This site on a haloacid dehalogenase from Gammaproteobacteria asks a binder to handle two kinds of chemistry at once: a stretch of greasy helical surface and several positively charged arginines. How should a 67-residue minibinder divide its side chains between them?

Target sequence: MRLIIFDIDGTLVSGASSEARFARFLWQQGALGLRQLAAFAWFTLRYLPRFGRHVMQKNKAYLSGHSERHIADLATRFVAEVLPEVLSPAVVERLRHHQQAGDRVVLLSGTPQFIADALAEALEVREAIGARCCTENGVFTAAPPRRHPYGPTKIDAAETLAAHAKLPLDEAVAFGDSINDAYLFRVVGEAIAVEPDRRLSREAVGAGWEIITGQASPMA

Starting binder: SINLSEKQKKFFDYFTNEAANFLSDVFGIPFETLKEIASKFGIGGDYDQEDLAEYFDEVMDDPDFWN

All structures here are predicted, and every binding outcome is computed from them rather than measured. Each candidate is made from, and compared with, the best design so far, called the parent sequence.

## Candidate 1: positions 19 and 57

The binder's first mutations are Ala19 to Val and Asp57 to Leu. Ala19, in helix 1, grazes the target's Met56, while Asp57, in helix 3, forms salt bridges with target Arg53 and Arg199.

The pair is a large predicted loss for binding, and no reliable pose emerges. Removing a negative charge between two arginines is a plausible cause, though Val19 may contribute.

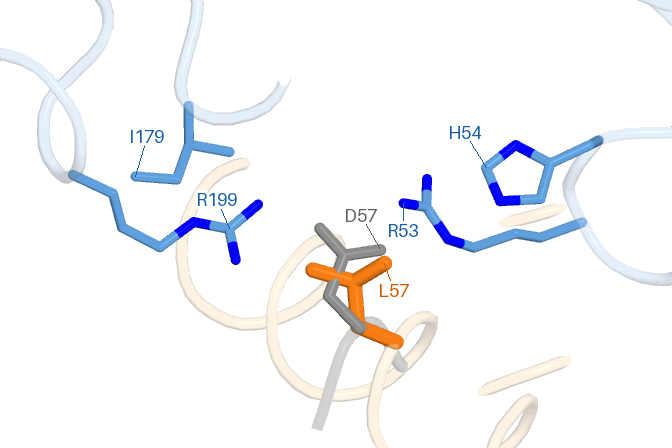
Asp57 to Leu, overlaid on the parent's pose near target Arg53, His54, Ile179 and Arg199, with the old side chain gray, the new orange and target residues blue. These views use one predicted model apiece and draw its polar contacts as dashes; the text goes by what most predictions agree on, which may be fewer bonds.

## Candidate 2: positions 25 and 48

Next come Asp25 to Ile and Asp48 to Glu. In helix 1, Asp25 rests against target Ala16 and Ala20 and makes a backbone hydrogen bond to Arg24. Asp48, in a loop, pairs with target Arg198.

The change leaves predicted affinity about the same, so the parent sequence stays. Ile25 keeps the same contacts, which apparently need no charge. Glu48 lets go of target Arg198, but the binder's Glu54 picks it up, perhaps compensating.

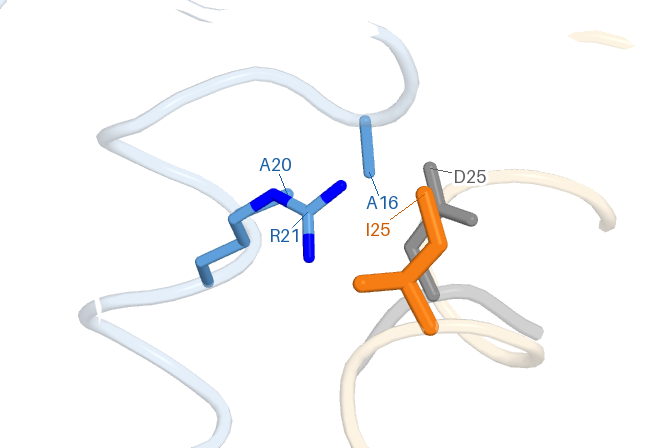
Asp25 to Ile beside target Ala16, Ala20 and Arg21.

## Candidate 3: positions 11, 15 and 60

This candidate combines Phe11 to Leu, Phe15 to Val and Met60 to Glu. In helix 1, Phe11 touches target Leu48, Gly52 and Arg53, and Phe15 touches target Thr44 and Val55. Met60, in helix 3, skims target Phe51 and His54.

The trio is expected to leave the binder holding on much more tightly, and it becomes the parent sequence. Leu11 keeps its partners, Val15 retains target Val55, and Glu60 bridges to target Arg53. The binder's Glu18 and Ala19 settle against target Met56, so smaller side chains may seat helix 1 better, although no mutation can be credited alone.

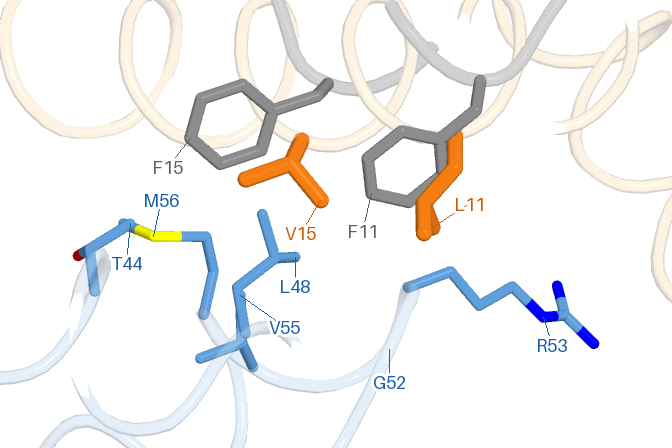
Phe15 to Val and Phe11 to Leu among target Thr44, Leu48, Gly52, Arg53 and Val55.

## Candidate 4: positions 19 and 50

Ala19 to Trp enlarges a neighbor of target Met56. Glu50 to Trp replaces a helix 3 acid that holds target Arg198 by a salt bridge and a backbone hydrogen bond.

This binder is computed to bind about as strongly as the parent sequence and is not kept. Trp19 adds target Phe40, Ala41 and Thr44, hydrogen bonding to the last, while Trp50 merely leans on target Arg198. New packing may offset lost polar contacts.

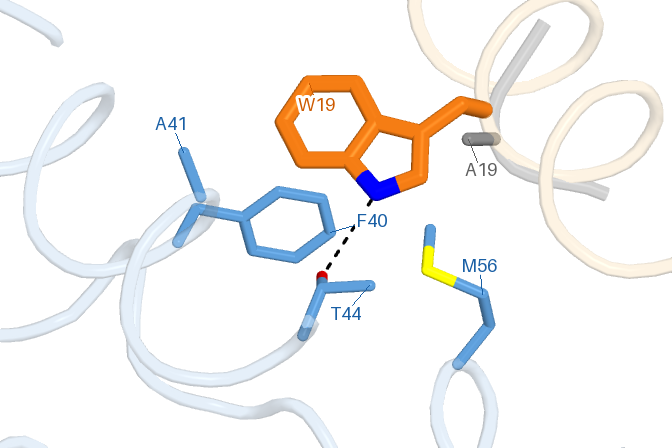
Ala19 to Trp with target Phe40, Ala41, Thr44 and Met56.

## Candidate 5: positions 50 and 54

Glu50 to Lys and Glu54 to His alter two helix 3 partners of target Arg198. Glu54 also pairs with target Arg202 and touches Arg199.

The mutations are predicted to be detrimental to binding. Neither new residue holds a lasting contact, and the binder's Asp51 loses its bridge to target Arg198. This arginine cluster probably needs negative charge opposite it.

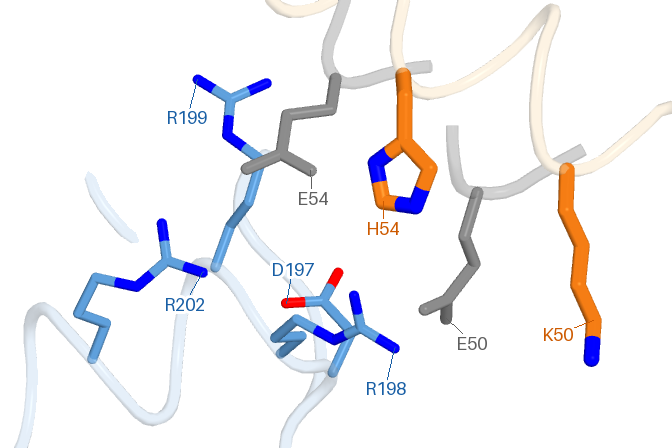
Glu54 to His and Glu50 to Lys near target Asp197, Arg198, Arg199 and Arg202.

## Candidate 6: positions 14 and 18

Tyr14 to Asn and Glu18 to Asp shorten helix 1 residues that lie against target Arg53 and Met56, respectively.

Modelled recognition of the target is far poorer, with no dependable pose. Lost reach could be responsible, as could the weaker tendency of Asn and Asp to form helices.

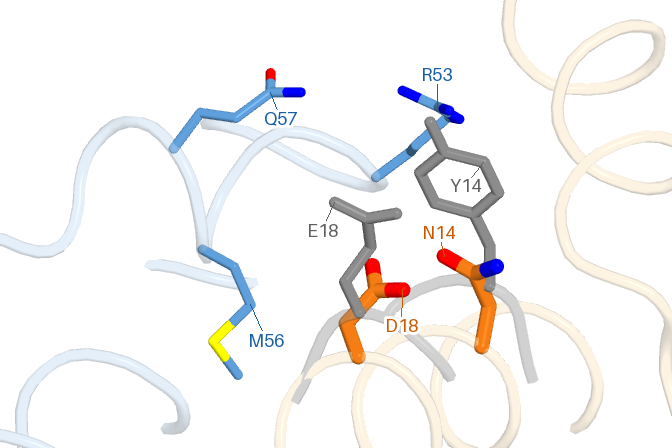
Glu18 to Asp and Tyr14 to Asn near target Arg53, Met56 and Gln57.

## Candidate 7: positions 27, 56 and 60

Here the mutations are Phe27 to Leu, Phe56 to Trp and Glu60 to Asp. Phe27, in helix 1, meets target Trp27 and Leu37, while Phe56 and Glu60 engage target Arg53 from helix 3.

The set is a predicted loss for binding. Trp56 stays on target Arg53, but Leu27 misses target Leu37 and Asp60 forms no salt bridge. The shorter side chains may simply fall short.

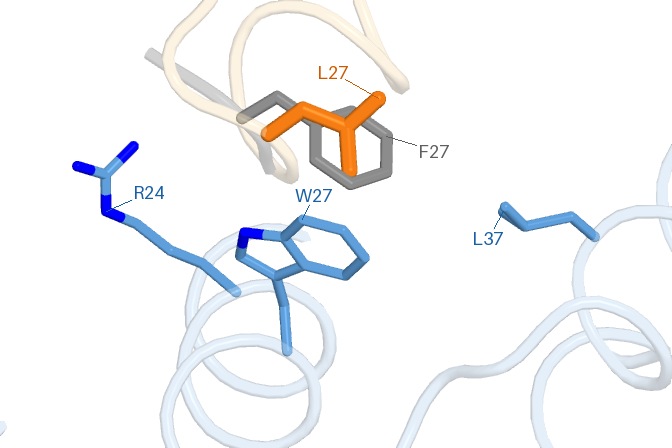
Phe27 to Leu beside target Arg24, Trp27 and Leu37.

## Candidate 8: positions 19 and 56

Ala19 to Ser adds a hydroxyl beside target Met56, and Phe56 to Leu removes a ring resting on target Arg53.

The change increases predicted affinity, and both mutations are carried forward. Each new residue keeps its partner. Meanwhile, the binder's Tyr14 regains a hydrogen bond to target Arg53, and its Phe22 trades target Ala23 for Met56. Subtle repacking may explain the gain.

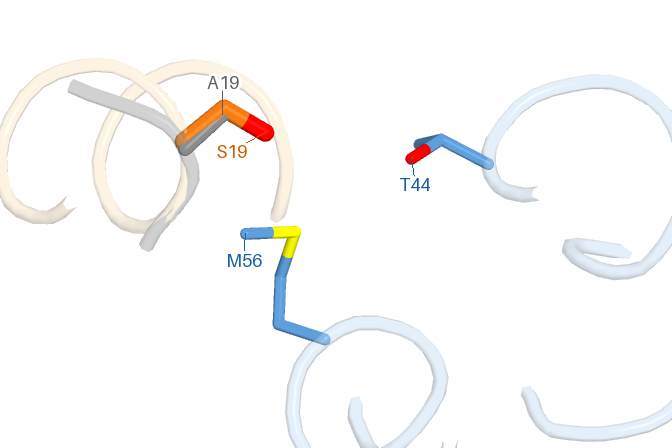
Ala19 to Ser near target Thr44 and Met56.

## Candidate 9: positions 20 and 54

The binder's Ala20 to Arg changes a helix 1 position with no regular partner. Glu54 to Asp shortens the acid that touches target Arg199 and pairs with Arg202.

These are expected to leave the binder attached less tightly. Arg20 stays out of contact, while Asp54 bridges to both target arginines, so the new contacts do not explain the decline.

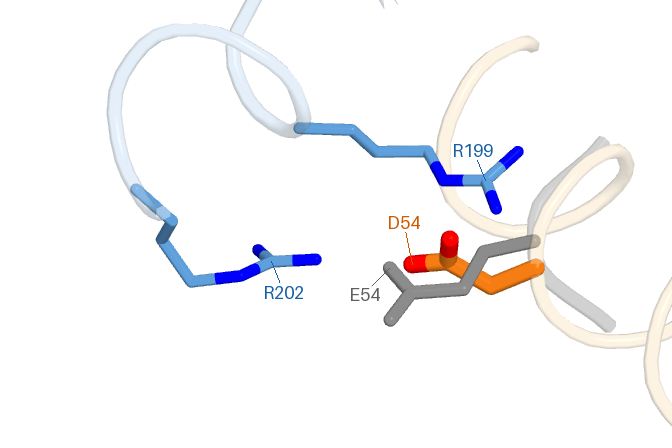
Glu54 to Asp with target Arg199 and Arg202.

## Candidate 10: positions 19, 44 and 53

Ser19 to Ala comes with Gly44 to Leu and Ala53 to Asp. Ser19 touches target Met56, Gly44 sits in a loop without a partner, and Ala53, in helix 3, lies against target Arg53.

This binder is computed to bind far more weakly than the parent sequence. Ala19 keeps its contact, but Asp53 only brushes target Arg53, which also loses its hydrogen bond with the binder's Tyr14. Disturbed packing there, or loop strain from replacing glycine, could be the cause.

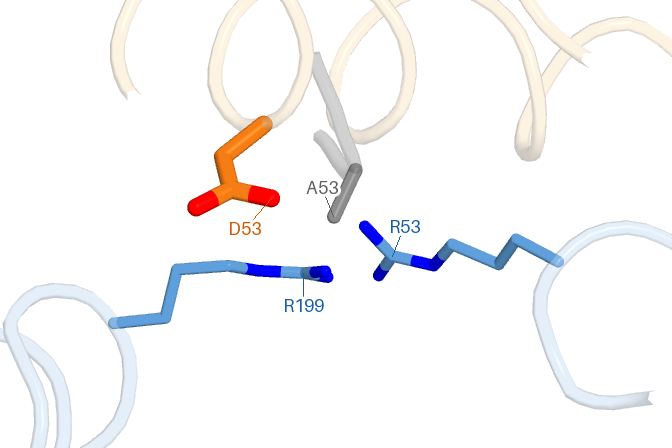
Ala53 to Asp near target Arg53 and Arg199.

## Candidate 11: positions 22 and 65

Phe22 to Val removes a helix 1 ring set among target Ala20, Phe40 and Met56. Phe65 to Tyr modifies a loop residue touching target His54.

The pair is predicted to be highly detrimental to binding, and its pose is uncertain. Valine probably cannot fill the ring's space, though an effect of Tyr65 cannot be excluded.

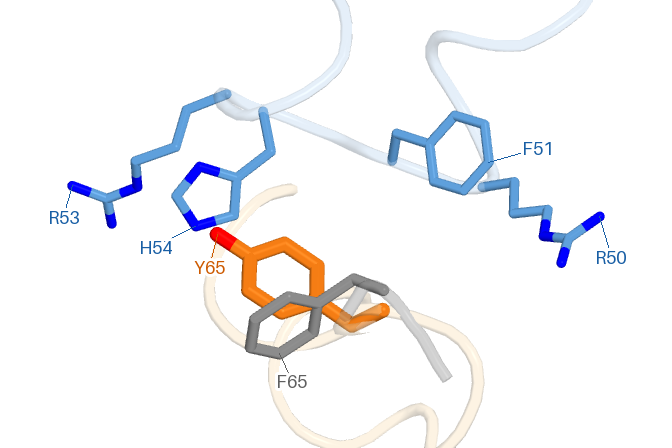
Phe65 to Tyr near target Arg50, Phe51, Arg53 and His54.

## Candidate 12: positions 22 and 25

Phe22 to Lys replaces that same ring, and Asp25 to Lys reverses a charge next to target Ala16 and Arg24.

Modelled recognition is far poorer, again without a trustworthy pose. Placing lysine in a greasy hollow is probably costly, and added positive charge may suit this arginine-rich surface badly.

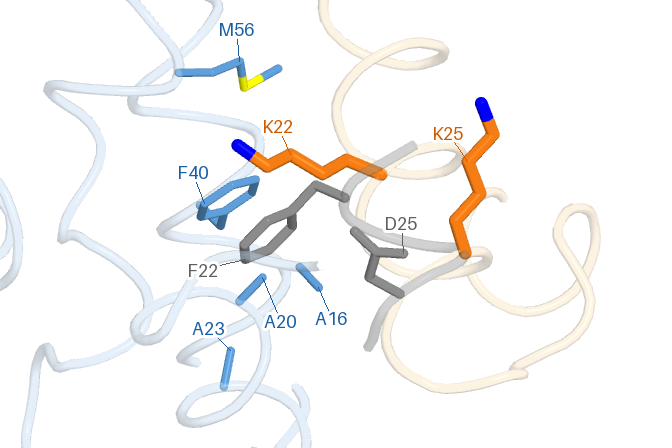
Phe22 to Lys and Asp25 to Lys among target Ala16, Ala20, Ala23, Phe40 and Met56.

## Candidate 13: positions 27 and 65

Phe27 to Tyr and Phe65 to Asp make two binder positions more polar. Phe27 currently touches target Trp27, Leu32 and Leu37, and Phe65 touches target His54.

The result is a predicted loss for binding. Tyr27 keeps only target Trp27, and Asp65 shifts to target Phe51. Both replacements tried for Phe27 lose leucine contact, suggesting that the plain ring fits better, though neither is tested alone.

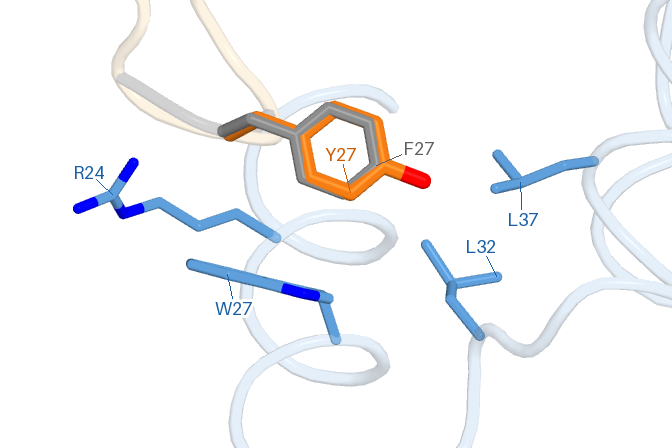
Phe27 to Tyr with target Arg24, Trp27, Leu32 and Leu37.

## Candidate 14: positions 14 and 19

Tyr14 to Trp replaces a hydrogen bond partner of target Arg53, and Ser19 to Arg lengthens the residue beside target Met56.

The change sharply decreases predicted affinity and yields no convincing pose. Position 19 accommodated tryptophan earlier, so arginine's charge or the loss of tyrosine's fit seems a likelier cause than bulk at 19.

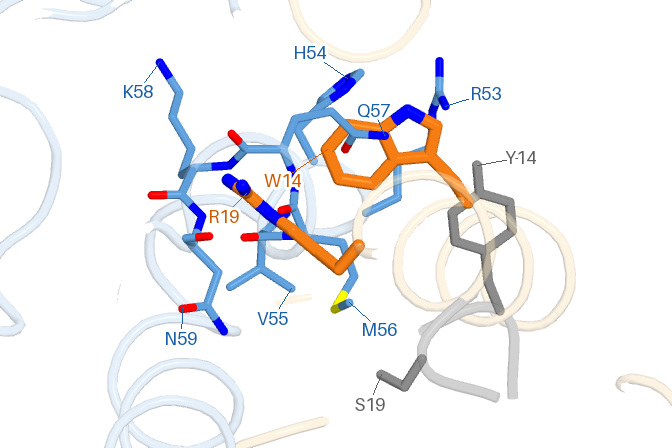
Ser19 to Arg and Tyr14 to Trp, overlaid on the parent's pose along target Arg53 through Asn59.

## Candidate 15: positions 12 and 60

Phe12 to Ile trims a helix 1 residue touching target Leu48. Glu60 to Met restores the starting residue where glutamate no longer holds a steady contact.

The pair is expected to tighten binding and is kept. Ile12 only grazes target Leu48, Met60 rests on target Gly52, and the binder's Trp66 gains target Pro49. Better nonpolar packing along this target loop may be the reason.

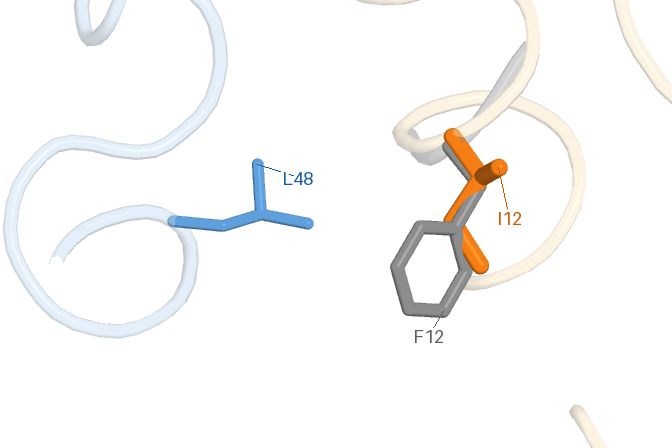
Phe12 to Ile beside target Leu48.

## What this target wants

The best design overall is candidate 15: SINLSEKQKKLIDYVTNESANFLSDVFGIPFETLKEIASKFGIGGDYDQEDLAEYLDEVMDDPDFWN

It differs from the start by Phe11 to Leu, Phe12 to Ile, Phe15 to Val, Ala19 to Ser and Phe56 to Leu. Its predicted binding is far better, and its interface is modelled with confidence.

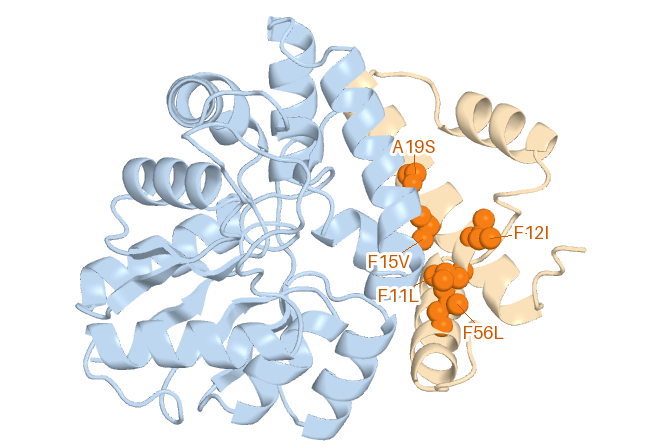
The final complex, with the target pale blue, the binder pale orange and side chains that differ from the start as orange spheres.

Along the binder's helix 1, the predictions favor modest aliphatic residues at 11, 12 and 15 near target Leu48, serine at 19, and phenylalanines at 22 and 27 against the greasy helices. Around target Arg53, they favor the binder's Tyr14, Ala53, Leu56 and Asp57, with Met60 and Trp66 covering the neighboring surface. Opposite target Arg198, Arg199 and Arg202, they favor acids at 48, 50, 51, 54 and 57, with glutamate at 54.

Because the mutations come in groups, these preferences are inferences. Still, the predictions argue against stripping the acidic patch, replacing the rings at 14, 22 or 27, or putting positive charge at 19 or 22.